The target is a bacterial integrase SAM-like N-terminal domain-containing protein: MNEQKQLSEVIDLWKIDKKQYVKKSSFSAYTLLIENHLLPNFGNKIAIEEADVQNFVFQKLETGLSHKTIKDILIVLKMILKFGAKNKWLQYTPFDIQFPTEREKHTIEVLTKSDQKK

The starting design is an 82-residue minibinder: QQQLANAGFDPDDAVDDAEFQFRLQAEQDGRYEGFELSDDDIEEARDLFREVMARSRDGNYDEAFEALMQRLEAIAEAKAQQ

Structure prediction before any mutation:
Amino acid sequence: MNEQKQLSEVIDLWKIDKKQYVKKSSFSAYTLLIENHLLPNFGNKIAIEEADVQNFVFQKLETGLSHKTIKDILIVLKMILKFGAKNKWLQYTPFDIQFPTEREKHTIEVLTKSDQKK
Amino acid sequence: QQQLANAGFDPDDAVDDAEFQFRLQAEQDGRYEGFELSDDDIEEARDLFREVMARSRDGNYDEAFEALMQRLEAIAEAKAQQ
């Protein structure tokens, strides 16, 4: 019995479930954000911690994504994590993610917690 | 007629879906960049979803979701008129 799954595996199951009751336009938008952002950054992760998500936000801001787009991505991530936690495939605790204001410019230097891919 | 599974009809999940869809539509319409729901807005939306689902004979998800979308539109209009 698998109690832990990589996020990519949870996403596959989430999409099967979600497709049954959401509008096609929403499902298409979810899929786009998953493929462009969530899978590349989190797909192989078994655990997704608040610090990892905070770092992801800062990195996406550096690439020029708007706050709106990043917040949309986080809504999708939250739904997937809640789904995974409800099914006992991963652990999820609500994140408190900080967004800098448009006027605040600071060097985003996040300490690397688990810092290395091995 | 579709009897959807309980796991898929968590009011919290439905509100997340509605928030996402509303923000998608607002972007396409060129409206409301930066609109956000307060915690109170979210709680009221969950209650609305529960209410509509309970009064529908078949637990009609589409009806409840449309009610959520109408509520979010009203919230957005109220905030825009400040």
């Amino acid at each position: 019995m698998n109690e832990q799954k990589q996020l990519s595996e949870v996403i596959d199951l989430w999409k099967i479930d979600k497709k049954q009751y959401v509008k096609k336009s929403s499902f298409s938008a979810y899929t786009l954000l998953i493929e462009n952002h969530l899978l590349p950054n989190f797909g192989n992760k078994i655990a997704i911690e608040e610090a990892d998500v905070q770092n992801f936000v800062f990195q996406k801001l550096e690439t020029g994504l708007s706050h709106k787009t990043i917040k949309d991505i986080l809504i999708v991530l939250k739904m997937i994590l809640k789904f995974g936690a409800k099914n006992k495939w991963l652990q999820y605790t609500p994140f408190d993610i900080q967004f800098p204001t448009e006027r605040e410019k600071h060097t985003i230097e996040v300490l690397t917690k688990s810092d290395q891919k091995k | 007629q579709q009897q959807l599974a309980n796991a898929g009809f968590d009011p919290d999940d439905a509100v997340d879906d509605a928030e996402f869809q509303f923000r998608l539509q607002a972007e396409q319409d060129g409206r409301y960049e930066g609109f956000e729901l307060s915690d109170d807005d979210i709680e009221e939306a969950r209650d609305l979803f529960r209410e509509v689902m309970a009064r529908s004979r078949d637990g009609n998800y589409d009806e409840a979701f449309e009610a959520l979308m109408q509520r979010l539109e009203a919230i957005a209009e109220a905030k825009a008129q400040q």

Its second helix lies against a lysine-rich face of the target. Binder F20 nestles among target A29, Y30, L33, D72, I75 and V76. Around it, acidic binder residues pair with target lysines, while binder R23 pairs with target D72. All structures and binding effects here are computed estimates, and none has been tested experimentally. Each variant mutates the working design, the best binder so far.

What happens with R23Q, E27D and Y61V?

Predicted binding is much weaker, and no reliable bound structure emerges. Binder R23 normally forms a salt bridge with target D72, E27 another with target K68, and Y61 rests on target Y21. Lost charge or shorter reach could be responsible.

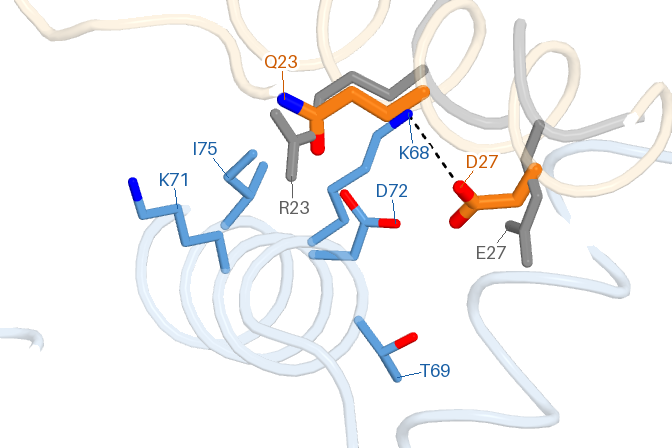
R23Q and E27D near target K68 and D72, with old side chains gray, new ones orange and target residues blue. Dashes in these pictures mark polar contacts in a single prediction; some don't hold up in repeat predictions, and the text doesn't count them.

How do F20V and E66Q fare?

Computed binding goes down sharply, leaving the binder's placement uncertain. Valine is probably too small to fill the largely hydrophobic site that binder F20 occupies. Binder E66 has no consistent target contact, making it the less likely cause.

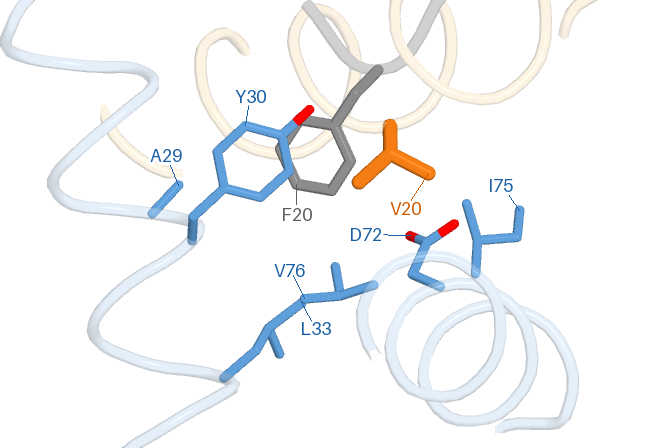
F20V among target A29, Y30, L33, I75 and V76.

What about D16W, Q21K and E36T?

This variant comes out far behind in the prediction, and its contacts cannot be trusted. It removes the acids that pair with target K78 and K82 (binder D16) and target K71 (binder E36). Replacing binder Q21, which only grazes target S26, also adds positive charge toward an already positive surface.

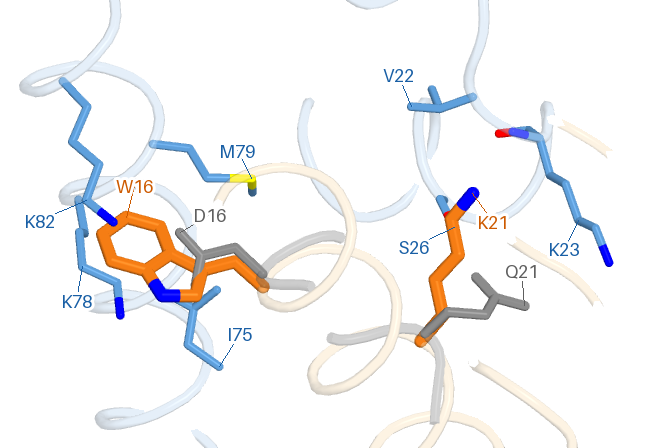
D16W and Q21K, overlaid on the working design's pose, near target S26, K78, M79 and K82.

What do L4I, D12P, R23F and E36R do?

The predicted effect is strongly negative, with no dependable pose. Binder L4 makes no lasting contact, but the other mutations remove the charges that complement target K82, D72 and K71. Proline may also disturb the binding helix.

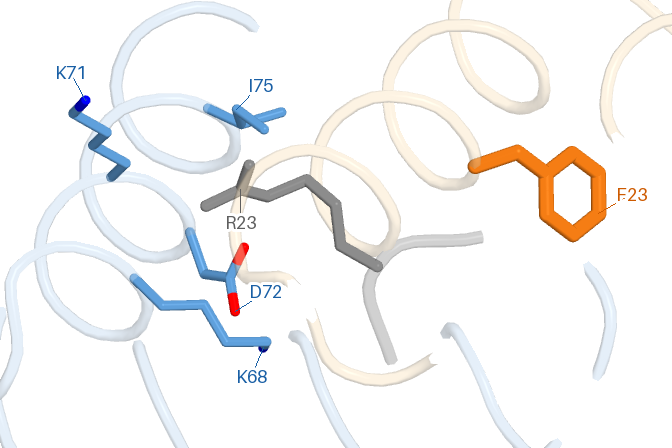
R23F, overlaid on the working design's pose, near target K68 and D72.

How does the design respond to D12N, R23K and E27K?

Predicted affinity decreases greatly, and the bound arrangement is unclear. Asparagine cannot keep the salt bridge from binder D12 to target K82, and E27K turns a partner of target K68 into a like charge. R23K preserves charge, though with a different hydrogen-bonding geometry.

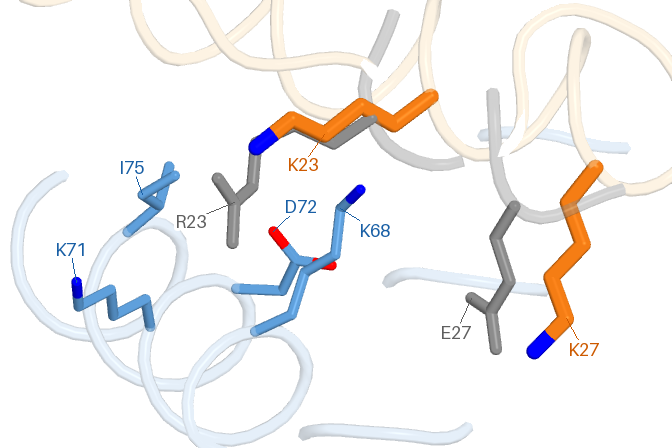
R23K and E27K beside target K68, K71 and D72.

What follows from D16E, D17R and F20R?

Computed binding goes down steeply, without a trustworthy pose. Arginines replace both the acid paired with target K18 and the central aromatic ring, probably a poor match for a hydrophobic patch bordered by lysines. The milder D16E cannot be judged separately.

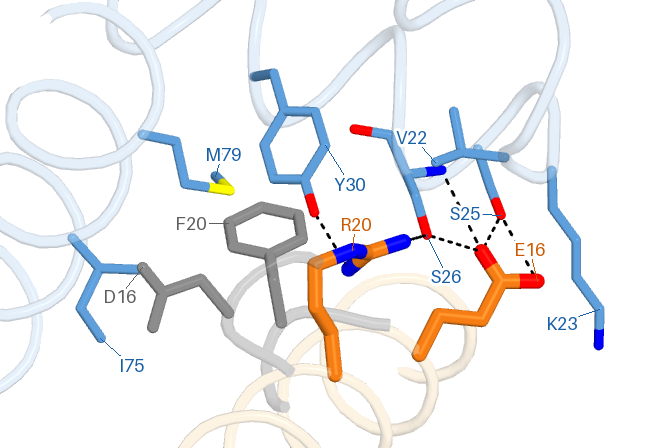
F20R and D16E with target Y30, I75 and M79.

Where do E19L, E27A and E36D lead?

Predicted binding is weaker, and the new contacts are uncertain. Leucine could in principle suit target I75, where binder E19 rests. However, alanine gives up the salt bridge to target K68, and the shorter aspartate may struggle to reach target K71.

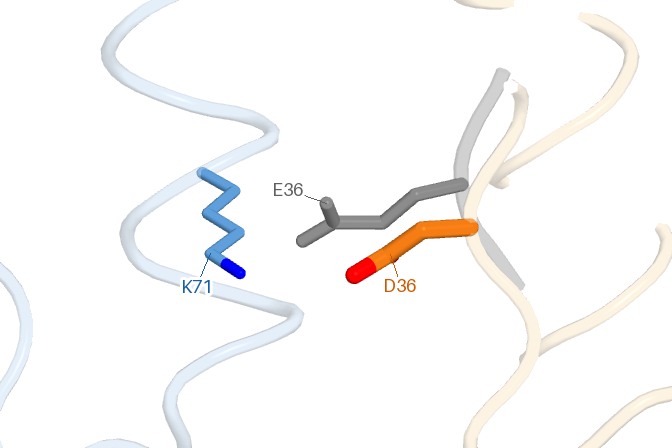
E36D, overlaid on the working design's pose, beside target K71.

What is the effect of G8A, D16E, E19Q and L24I?

The variant falls far behind in the prediction and has no convincing placement. In the working design, the G8 backbone hydrogen-bonds to target Y21, D16 pairs with target K78 and K82, E19 touches target I75, and L24 brushes target S25 and A29. Alanine might strain the glycine's loop, but these contacts single out no cause.

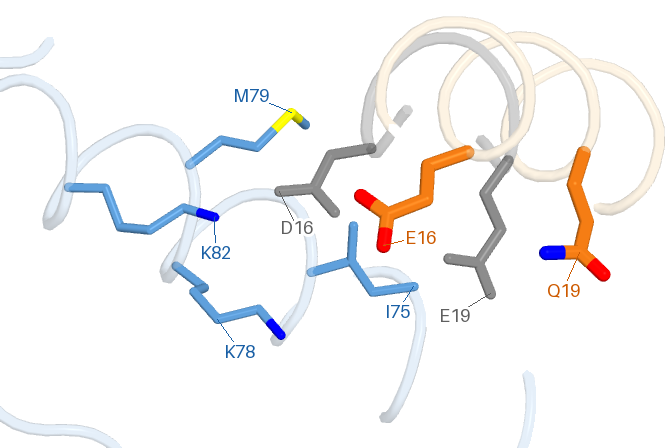
D16E and E19Q near target I75, K78, M79 and K82.

How about D13R, D16A, E19Y and R23H?

Predicted affinity decreases sharply, and no pose is reliable. Binder D13, D16 and R23 all form salt bridges that their replacements are unlikely to keep, and D13R may repel target K18. E19Y also adds bulk at the position facing target I75.

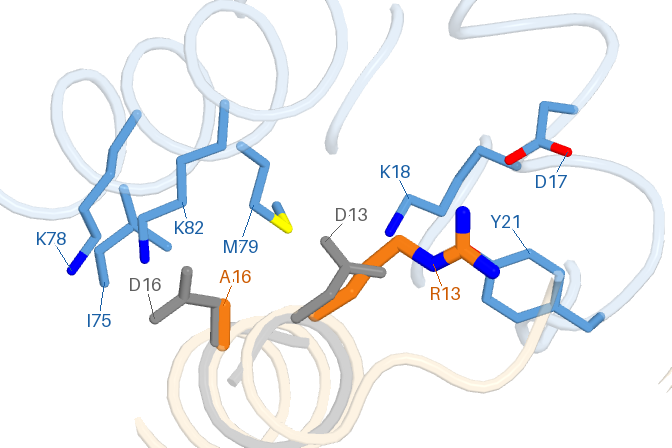
D16A and D13R, overlaid on the working design's pose, near target K18, Y21, K78 and K82.

What happens with D17H and L24R?

Computed binding goes up, and this becomes the working design. Binder H17 gives up the salt bridge to target K18 but keeps a hydrogen bond to target Y30 and packs against target V22 and Y30, a dual role that suits a polar ring. Binder R24 lies against target A29, which leucine only skimmed. The pose also shifts, so neither mutation can take the credit alone.

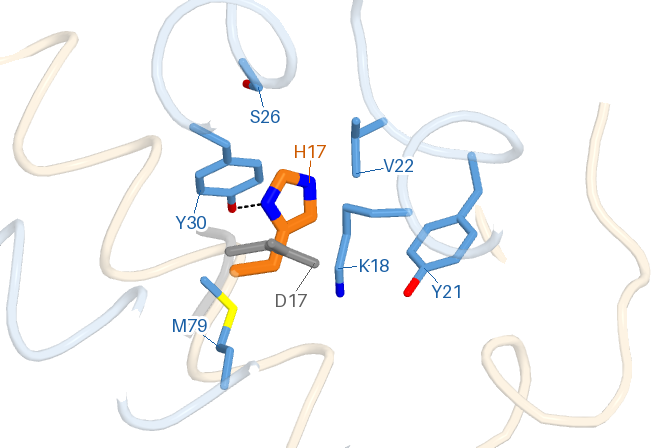
D17H among target K18, V22 and Y30.

How do A7R, I42K and E66D fare?

The predicted effect is positive, and all three are carried forward. The contacts offer little explanation: binder R7 loses alanine's faint touch on target D17 and Y21, and position 66 still makes no consistent contact. Binder R46 is no longer close to target K82, possibly easing repulsion, but binder K42 now approaches target K78.

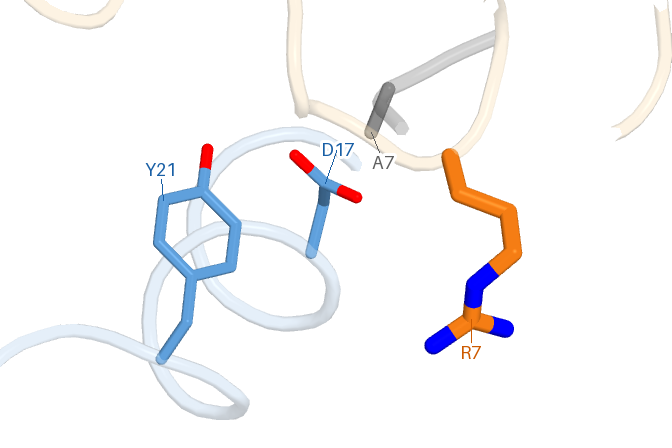
A7R near target D17 and Y21.

What do R23K and G30L do?

Predicted binding is weaker, even though binder K42 no longer sits near target K78. Binder K23 keeps the salt bridge to target D72 but loses the hydrogen bond to the backbone of target K68. Binder position 30 has no stable contact either way, which suggests that arginine's branched tip matters because it serves both partners.

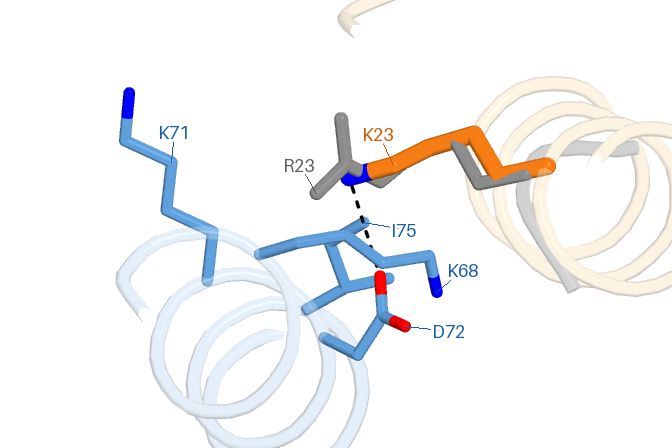
R23K beside target K68 and D72.

What about R24F and E27L?

The pair comes out behind in the prediction. Binder F24 still touches target A29, and L27 still touches target K68. Like-charge pairings with target D72 and K78 disappear, so the contacts do not explain the loss, although leucine cannot attract target K68 as glutamate can.

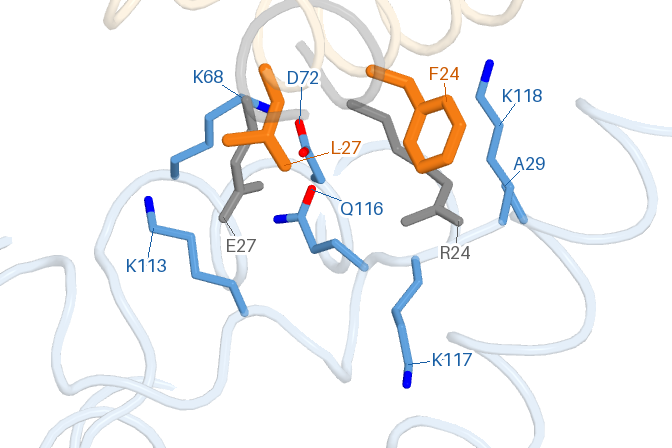
R24F and E27L with target A29, K68 and D72.

Where do R23E and F35Y lead?

Predicted affinity decreases greatly. Binder E23 still contacts target K68, but it sets a negative charge beside target D72 in place of a salt bridge. That reversal is the likely cause, since binder position 35 makes no regular contact before or after.

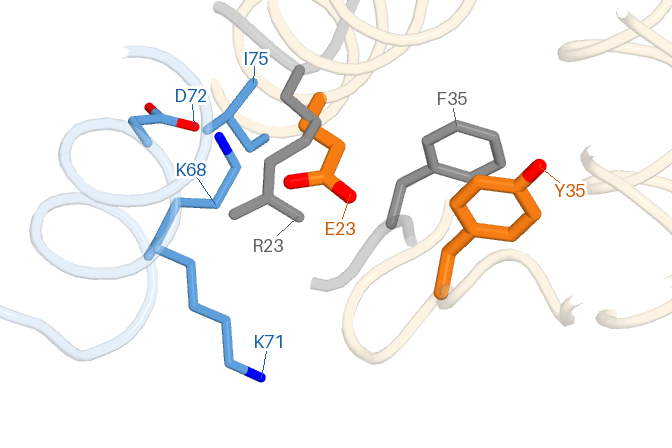
R23E and F35Y with target K68, K71 and D72.

What is the effect of E19M, R23L and R24L?

Computed binding goes down by a wide margin, and the pose becomes uncertain. Hydrophobic side chains might suit target I75 and A29, the partners of binder E19 and R24. Leucine at 23, however, can neither pair with target D72 nor supply arginine's hydrogen bond to target K68.

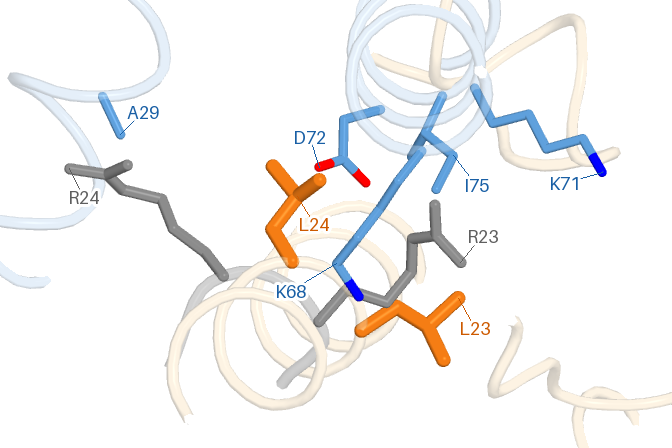
R23L and R24L, overlaid on the working design's pose, near target A29, K68 and D72.

How does the design respond to L4A, Q28R, E43A and Y61F?

Predicted binding is stronger, and all four join the working design. Binder F61 rests on target Y21 as tyrosine did, so that contact appears not to need the hydroxyl. The other mutated positions make no persistent target contact. Binder F9 also regains its packing against target Y21, and binder K42 is no longer near target K78, but no mutation's share is isolated.

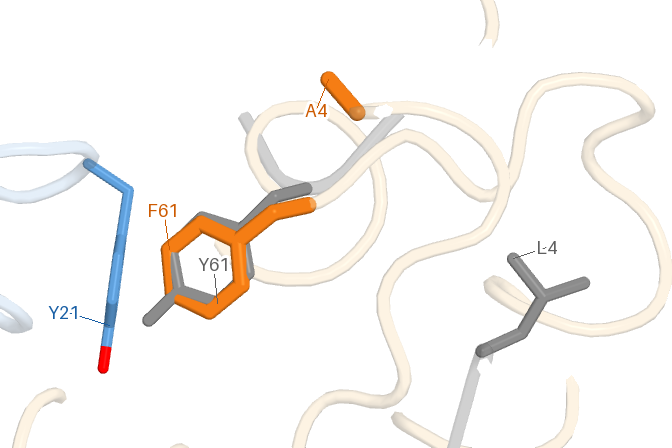
Y61F and L4A with target Y21.

This variant is the best overall, far ahead of the start in the prediction, and carries L4A, A7R, D17H, L24R, Q28R, I42K, E43A, Y61F and E66D: QQQAANRGFDPDDAVDHAEFQFRRQAERDGRYEGFELSDDDKAEARDLFREVMARSRDGNFDEAFDALMQRLEAIAEAKAQQ

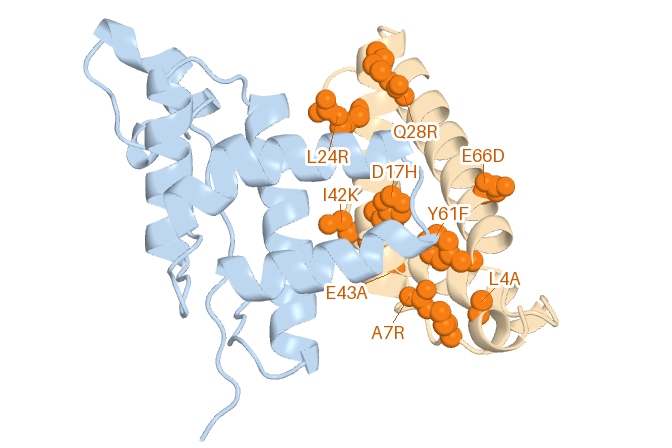
The final complex, with the target pale blue, the binder pale orange and side chains that differ from the start as orange spheres.

What does this target want from a binder?

The predictions favor a helix with a large hydrophobic ring, F20, in the patch around target Y30, L33, I75 and V76, and an arginine, R23, reaching both target D72 and the K68 backbone. The favored design keeps acids facing the target's lysines: binder D10 with K86, D12 and D16 with K82, D13 with K18, E27 with K68, and E36 with K71. Binder H17 and R24 are favored as a pair, offering a polar ring to target Y30 and a long side chain to target A29. Binder E19 lies on target I75, Q21 hydrogen-bonds to target S26, and the aromatic F9 and F61 meet target Y21.

The predictions disfavor variants that shrink or charge binder F20, replace R23 even with lysine, or trade several charged interface residues for hydrophobic or oppositely charged ones. Because every variant combines mutations, these preferences for individual positions remain inferences.